# Tuning a nanobody against NEDD8, mutation by mutation

The starting design is a 119-residue nanobody modelled against the sheet face and tail of NEDD8, a ubiquitin-like protein.

Target sequence: MLIKVKTLTGKEIEIDIEPTDKVERIKERVEEKEGIPPQQQRLIYSGKQMNDEKTAADYKIQGGSVLHLVLALRGGREHQHPRNHLQAL

Starting nanobody: EVQLVESGGGVVQPGRSLRLSCAASGFSVSDDFMSWVRQAPGKGLEWIGDIDVDGDTNYNPSLKSLVTISRDDSTNTLYLQMNSLRAEDTAIYYCAKFDFSSDPVQILWGKGTLVTVSS

Computed backbone of the complex, before any changes:
Amino acid sequence: MLIKVKTLTGKEIEIDIEPTDKVERIKERVEEKEGIPPQQQRLIYSGKQMNDEKTAADYKIQGGSVLHLVLALRGGREHQHPRNHLQAL
Amino acid sequence: EVQLVESGGGVVQPGRSLRLSCAASGFSVSDDFMSWVRQAPGKGLEWIGDIDVDGDTNYNPSLKSLVTISRDDSTNTLYLQMNSLRAEDTAIYYCAKFDFSSDPVQILWGKGTLVTVSS
Repeated sequence: MLIKVKTLTGKEIEIDIEPTDKVERIKERVEEKEGIPPQQQRLIYSGKQMNDEKTAADYKIQGGSVLHLVLALRGGREHQHPRNHLQAL
Repeated sequence: EVQLVESGGGVVQPGRSLRLSCAASGFSVSDDFMSWVRQAPGKGLEWIGDIDVDGDTNYNPSLKSLVTISRDDSTNTLYLQMNSLRAEDTAIYYCAKFDFSSDPVQILWGKGTLVTVSS
């Protein structure tokens, strides 16, 4: 089944998964397309952070489902502060 | 109006504990994915942890033994408990909520609360 993974910037990727695929496998598919190591990925579905050991079926993911990719924030410069995405003044 | 207001920061001695509060208005803390994030002087943002709509928490592995996130739905408040504070924990601490229904995803940030760990 085809699902979408959406980044915070609005970039979308499509991946093909099975209901029996573990979340860890979904992160590997994202790595193949985006180059982001799975240990840096946090996938959110229906407001819940997904556990690597559970399956897509455990989260009731279906064809056309949208997962959100949130990266672990680590070091950087002040102007990279996420508030810059909120268009405040 | 949706707002997040952090409080509980201040100057604290090394080895002490501190609990930060994030008072939410305009939405219920139990309805959204929420995070704590900090920024040390001259550094970028560091993810501390989050709490999902089911109340399940996840933490930055480097901080996991030192922090606990909780919430109180009756007071609509998110908490960050920090233990065994060190000088490197000096930072501005923010809470955030994620609006995954928007495109692009909107993140609402609080104003931040300053924690200074100093003898």

Residues are numbered sequentially along each chain, not by an antibody scheme. In CDR1, F33 rests on target I44. From CDR3, F100 covers target I44, H68 and V70, F98 and V105 meet target L8, and D103 forms a salt bridge with target K6. CDR2 pairs D50 with target R42 and D54 with target K48, while V53 and N58 touch target G47 and Q49, respectively. The framework holds NEDD8's tail through packing and backbone hydrogen bonds.

All structures and outcomes here are computed predictions, not measurements. Each variant is built on and compared with the best design so far, the incumbent.

## 1. F33→E

Predicted affinity falls with F33→E. The CDR1 ring lies against target I44, whereas the glutamate variant has no reliable docking position. A charge is probably costly beside this hydrophobic residue.

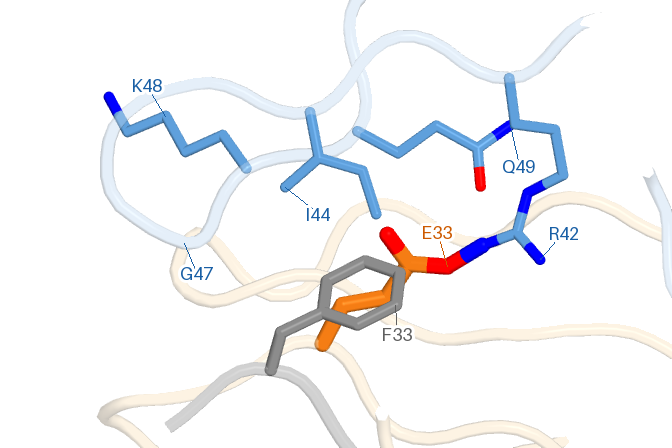
F33→E near target R42, I44 and Q49, with the old side chain gray, the new one orange and target residues blue. The close-ups each come from a single predicted structure, whose polar contacts are dashed; a bond that most other predictions lack is treated as absent in the text.

## 2. V105→Q + Q106→L

The CDR3 pair V105→Q + Q106→L scores below the incumbent. Binder V105 touches target L8, Q106 has no consistent partner, and the mutated nanobody cannot be placed confidently. A polar amide may suit that leucine poorly, though either mutation could be responsible.

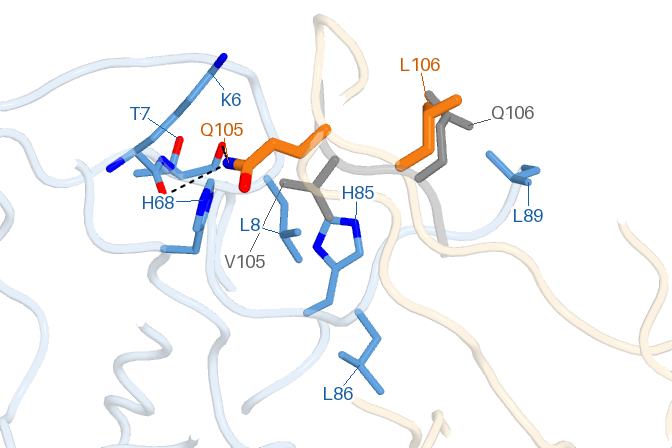
V105→Q + Q106→L with target K6, L8, H68 and L86.

## 3. N58→T

N58→T is predicted to be neutral and is not kept. In CDR2, packing against target Q49 gives way to a hydrogen bond, and binder F33 also reaches that glutamine. One small polar side chain seems to serve as well as the other.

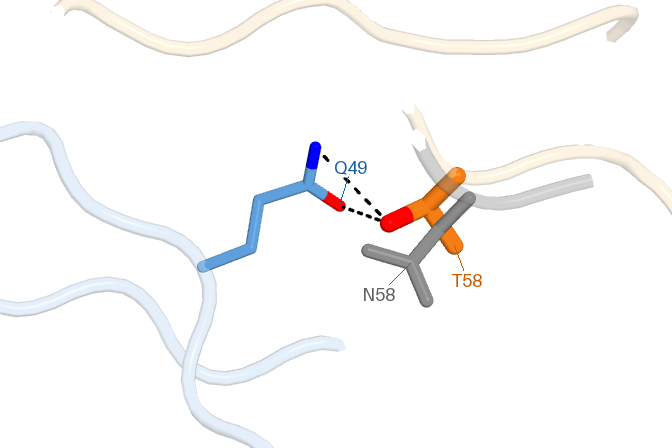
N58→T beside target Q49.

## 4. V105→T

With V105→T, predicted affinity holds about level, so valine stays. Threonine has a similar branched shape and preserves the contact with target L8. Elsewhere, binder G44 loses its backbone hydrogen bond to target G76, at no evident net cost.

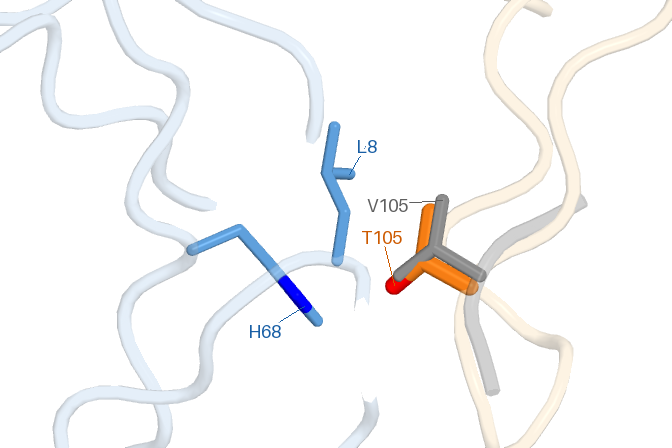
V105→T with target L8 and H68.

## 5. N58→E + P104→E

Together, N58→E + P104→E are predicted to be deleterious. Binder N58 leans on target Q49 and P104 grazes target L8; with both replaced, the binding arrangement becomes uncertain. Added negative charge or the loss of proline's stiffness in CDR3 could explain it.

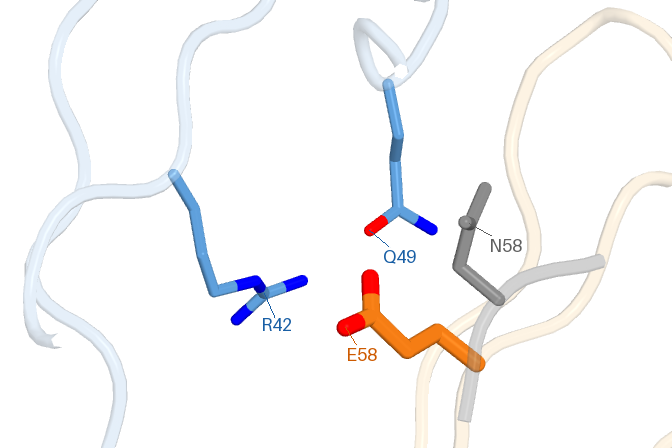
N58→E with target R42 and Q49.

## 6. V53→H

Predicted affinity rises with V53→H, making this the new incumbent. Histidine still lies against target G47, though without valine's backbone hydrogen bond. Nearby, binder D52 and D56 gain salt bridges to target K48, while D52 and D54 stop packing against it. The benefit may be indirect, with CDR2 presenting its acids better to the lysine.

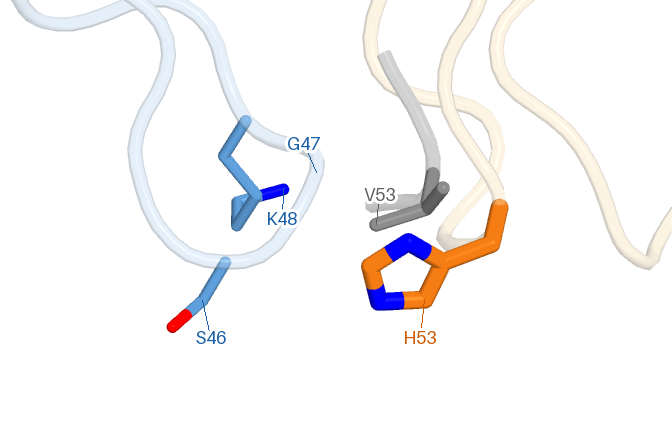
V53→H beside target S46, G47 and K48.

## 7. H53→L

H53→L is inferior by the score, so histidine remains. Leucine also touches target G47, but binder D52 loses its salt bridge to target K48. Binder L45 and W47 release target L73, whose backbone instead bonds to binder N60. These surrounding shifts may matter more than the direct contact.

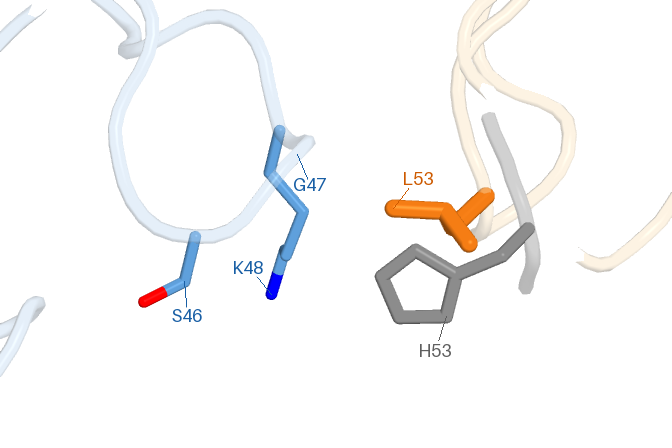
H53→L beside target S46, G47 and K48.

## 8. N58→E

On its own, N58→E sends predicted affinity sharply down. Asparagine's contact with target Q49 gives way to a complex with no dependable arrangement. CDR2 already carries D50, D52, D54 and D56, so another acid may bring repulsion without a compensating partner.

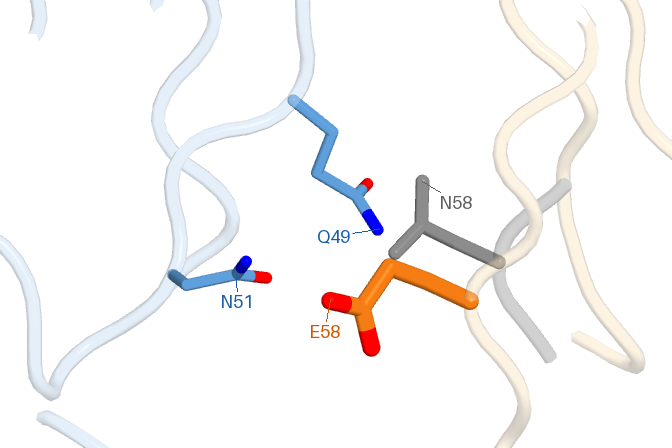
N58→E with target Q49 and N51.

## 9. F98→H + D103→E

F98→H + D103→E scores far below the incumbent. These CDR3 positions supply packing on target L8 and the salt bridge to target K6, and the variant docks unconvincingly. Histidine is more polar than phenylalanine and glutamate longer than aspartate; either change could spoil the fit.

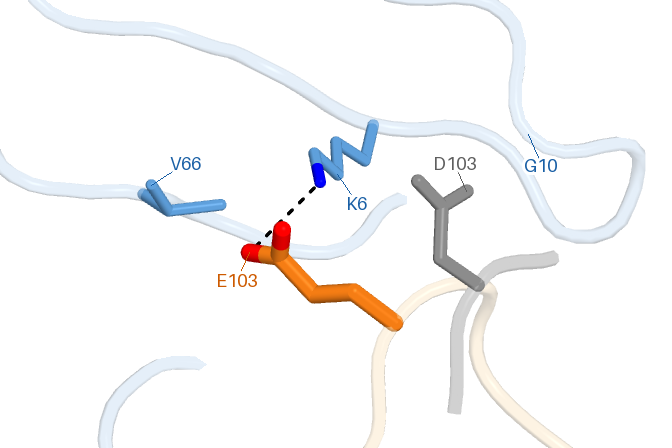
D103→E with target K6, G10 and V66.

## 10. D50→E + D103→L

The combination D50→E + D103→L is predicted to be very harmful. The aspartates pair with target R42 and K6, respectively, and no trustworthy complex emerges without them. Lengthening one acid and removing the other plausibly disturbs both salt bridges, but the effects cannot be separated.

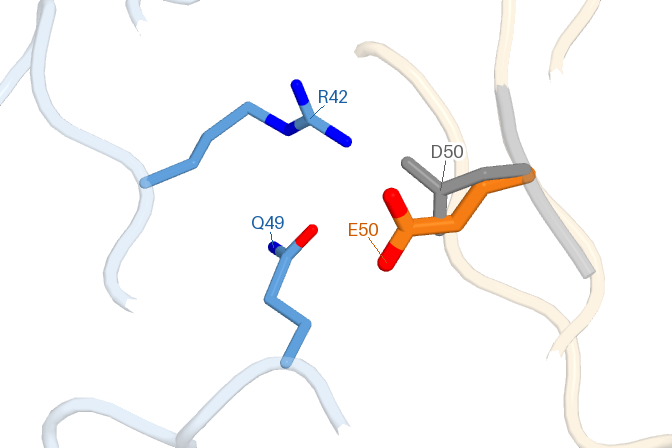
D50→E with target R42 and Q49, the variant overlaid on the earlier design's pose.

## 11. H53→T + D103→E

Predicted affinity falls steeply with H53→T + D103→E. The original residues engage target G47 and K6, while the variant's placement is unresolved. D103→E now features in two large losses, hinting that the acid's length matters, although it has company both times.

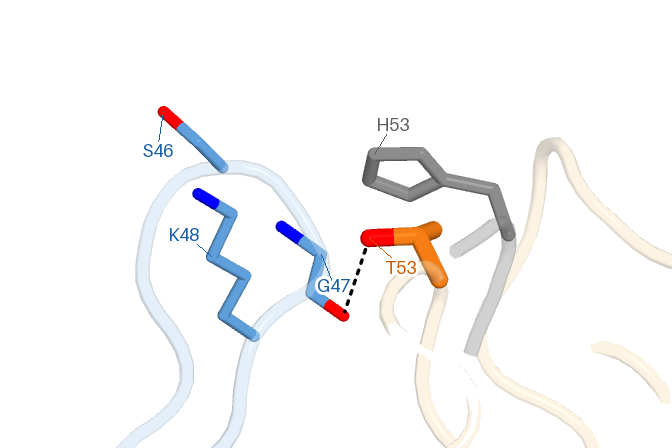
H53→T beside target S46, G47 and K48.

## 12. D32→Y + N58→F

D32→Y + N58→F is predicted to be beneficial, and both mutations carry forward. Binder position 32, in CDR1, has no stable target contact before or after. F58 packs against target Q49 as asparagine does, perhaps offering a broader surface. The ring is a tempting explanation, but tyrosine could contribute indirectly.

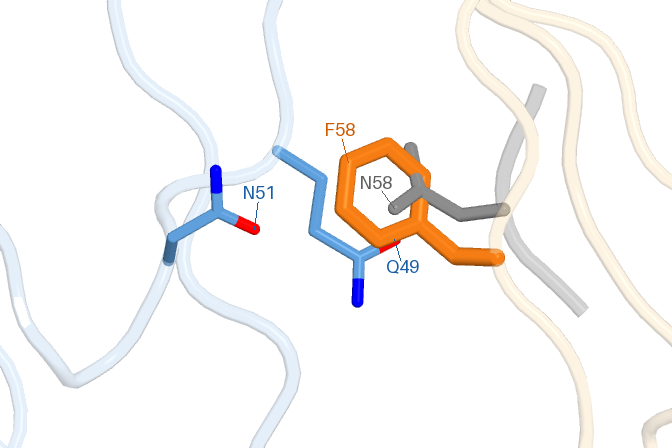
N58→F with target Q49 and N51.

## 13. F33→L + H53→V + V105→T

The triple F33→L + H53→V + V105→T scores above the incumbent and replaces it. L33 retains target I44 but gives up target Q49, V53 restores the backbone hydrogen bond to target G47, and T105 stays on target L8.

Binder S35 gains a hydrogen bond to target R42, and D52 one to the backbone of target Q49, while D52 and D56 lose their salt bridges to target K48. No single mutation can take credit. Since V53→H is favored in variant 6, the preference at that position may depend on its neighbors.

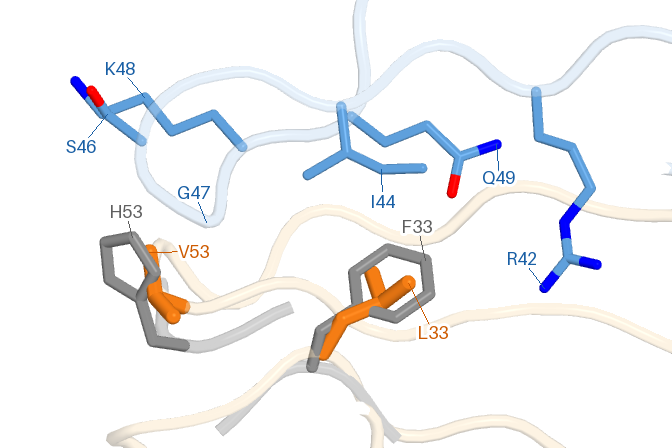
H53→V + F33→L with target R42, I44, G47, K48 and Q49.

## 14. D50→F

D50→F is predicted to be strongly deleterious. This CDR2 aspartate pairs with target R42 and both touches and hydrogen-bonds to target Q49. Phenylalanine leaves the docking in doubt, probably because its bulky ring can replace neither polar interaction.

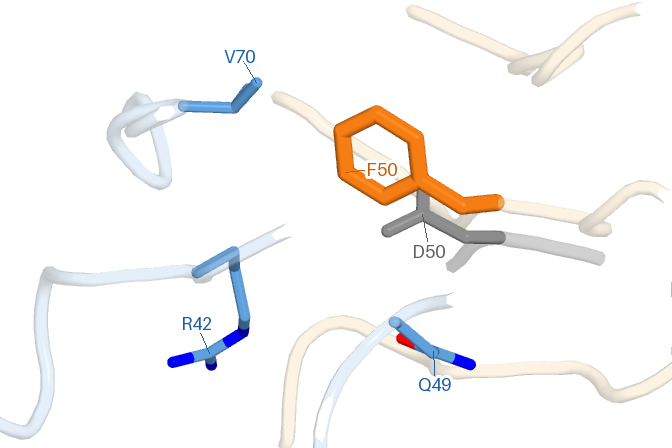
D50→F with target R42, Q49 and V70.

## 15. T105→L + I107→F

By the score, T105→L + I107→F is far inferior. L105 maintains contact with target L8, and binder position 107 goes from brushing target L8 and L86 to packing against L8 and H85. However, binder S35, G44 and E46 lose their respective contacts with target R42, G76 and R74. Extra CDR3 bulk may nudge the whole nanobody out of place.

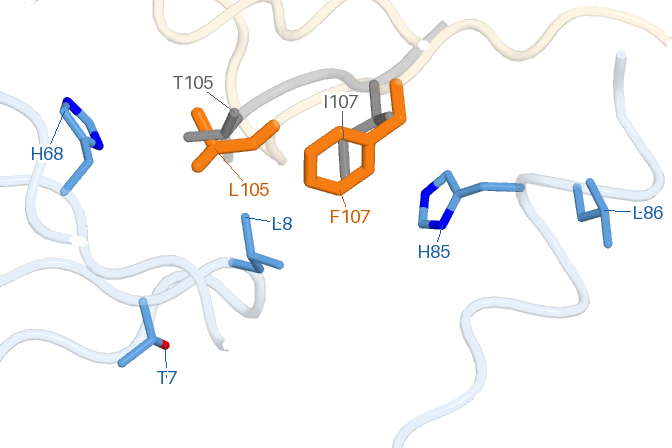
T105→L + I107→F with target L8, H68, H85 and L86.

## 16. F58→M

A large fall in predicted affinity follows F58→M. Methionine touches target Q49 and N51 just as phenylalanine does, and the backbone of binder D56 gains a hydrogen bond to target Q49. Yet the hydrogen bonds from S35 to target R42 and from D50 to target Q49 disappear. A rigid ring may support that network better than a flexible chain.

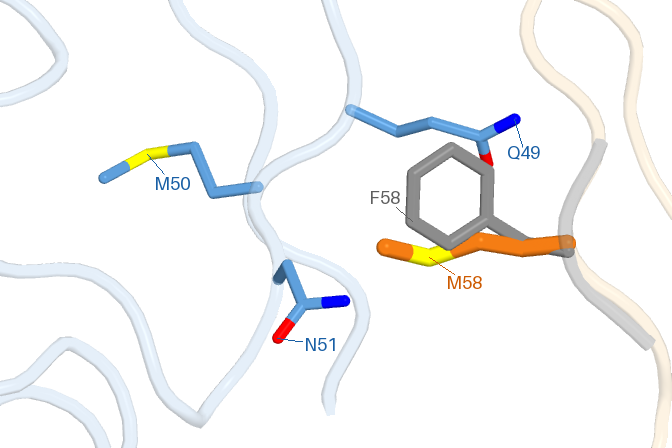
F58→M with target Q49, M50 and N51.

## 17. S35→F + F58→L

S35→F + F58→L scores far below the incumbent. It removes the CDR1 hydroxyl that bonds to target R42 and the ring against target Q49 and N51, leaving no well-defined complex. Crowding near the arginine, loss of the ring, or both could be the cause.

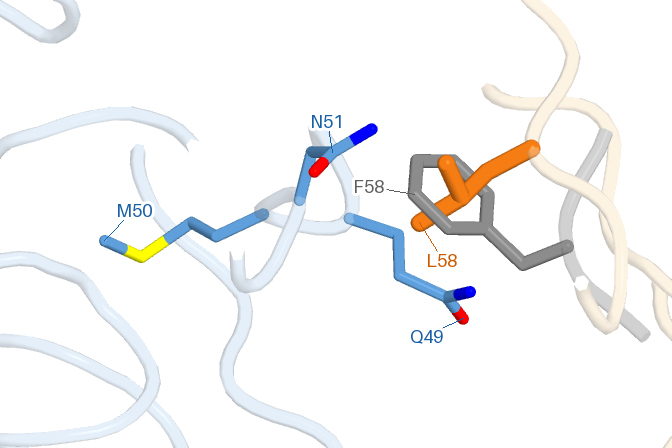
F58→L with target Q49, M50 and N51.

## The resulting design

The overall best is variant 13, which differs from the start by D32→Y + F33→L + N58→F + V105→T, with position 53 back at valine. It scores far above the starting design, and its interface is predicted with moderate confidence.

Final nanobody: EVQLVESGGGVVQPGRSLRLSCAASGFSVSDYLMSWVRQAPGKGLEWIGDIDVDGDTFYNPSLKSLVTISRDDSTNTLYLQMNSLRAEDTAIYYCAKFDFSSDPTQILWGKGTLVTVSS

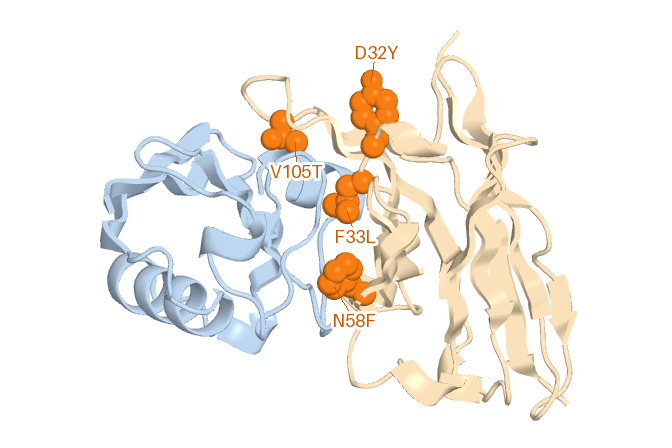
The whole final complex, with NEDD8 pale blue, the nanobody pale orange and side chains that differ from the start as orange spheres.

## What NEDD8 wants from a binder

The predictions favor hydrophobic cover for target L8, I44, H68 and V70, supplied by binder L33, F98 and F100, with a compact valine or threonine at 105. Around that patch they favor acids facing positive charges: binder D50, D54 and D103 opposite target R42, K48 and K6, with the S35 hydroxyl also engaging the arginine.

At binder position 58, phenylalanine is the favored partner for target Q49 and N51. Position 53 takes valine or histidine against target G47, apparently depending on context. Framework G44, L45 and W47 secure the target's tail through backbone hydrogen bonds.

The predictions argue against glutamate at binder positions 33 and 58, phenylalanine at 50, leucine in place of H53 and methionine in place of F58. Changing S35, F98 or D103, or enlarging 105 and 107, also looks risky, though that evidence comes only from combined mutations.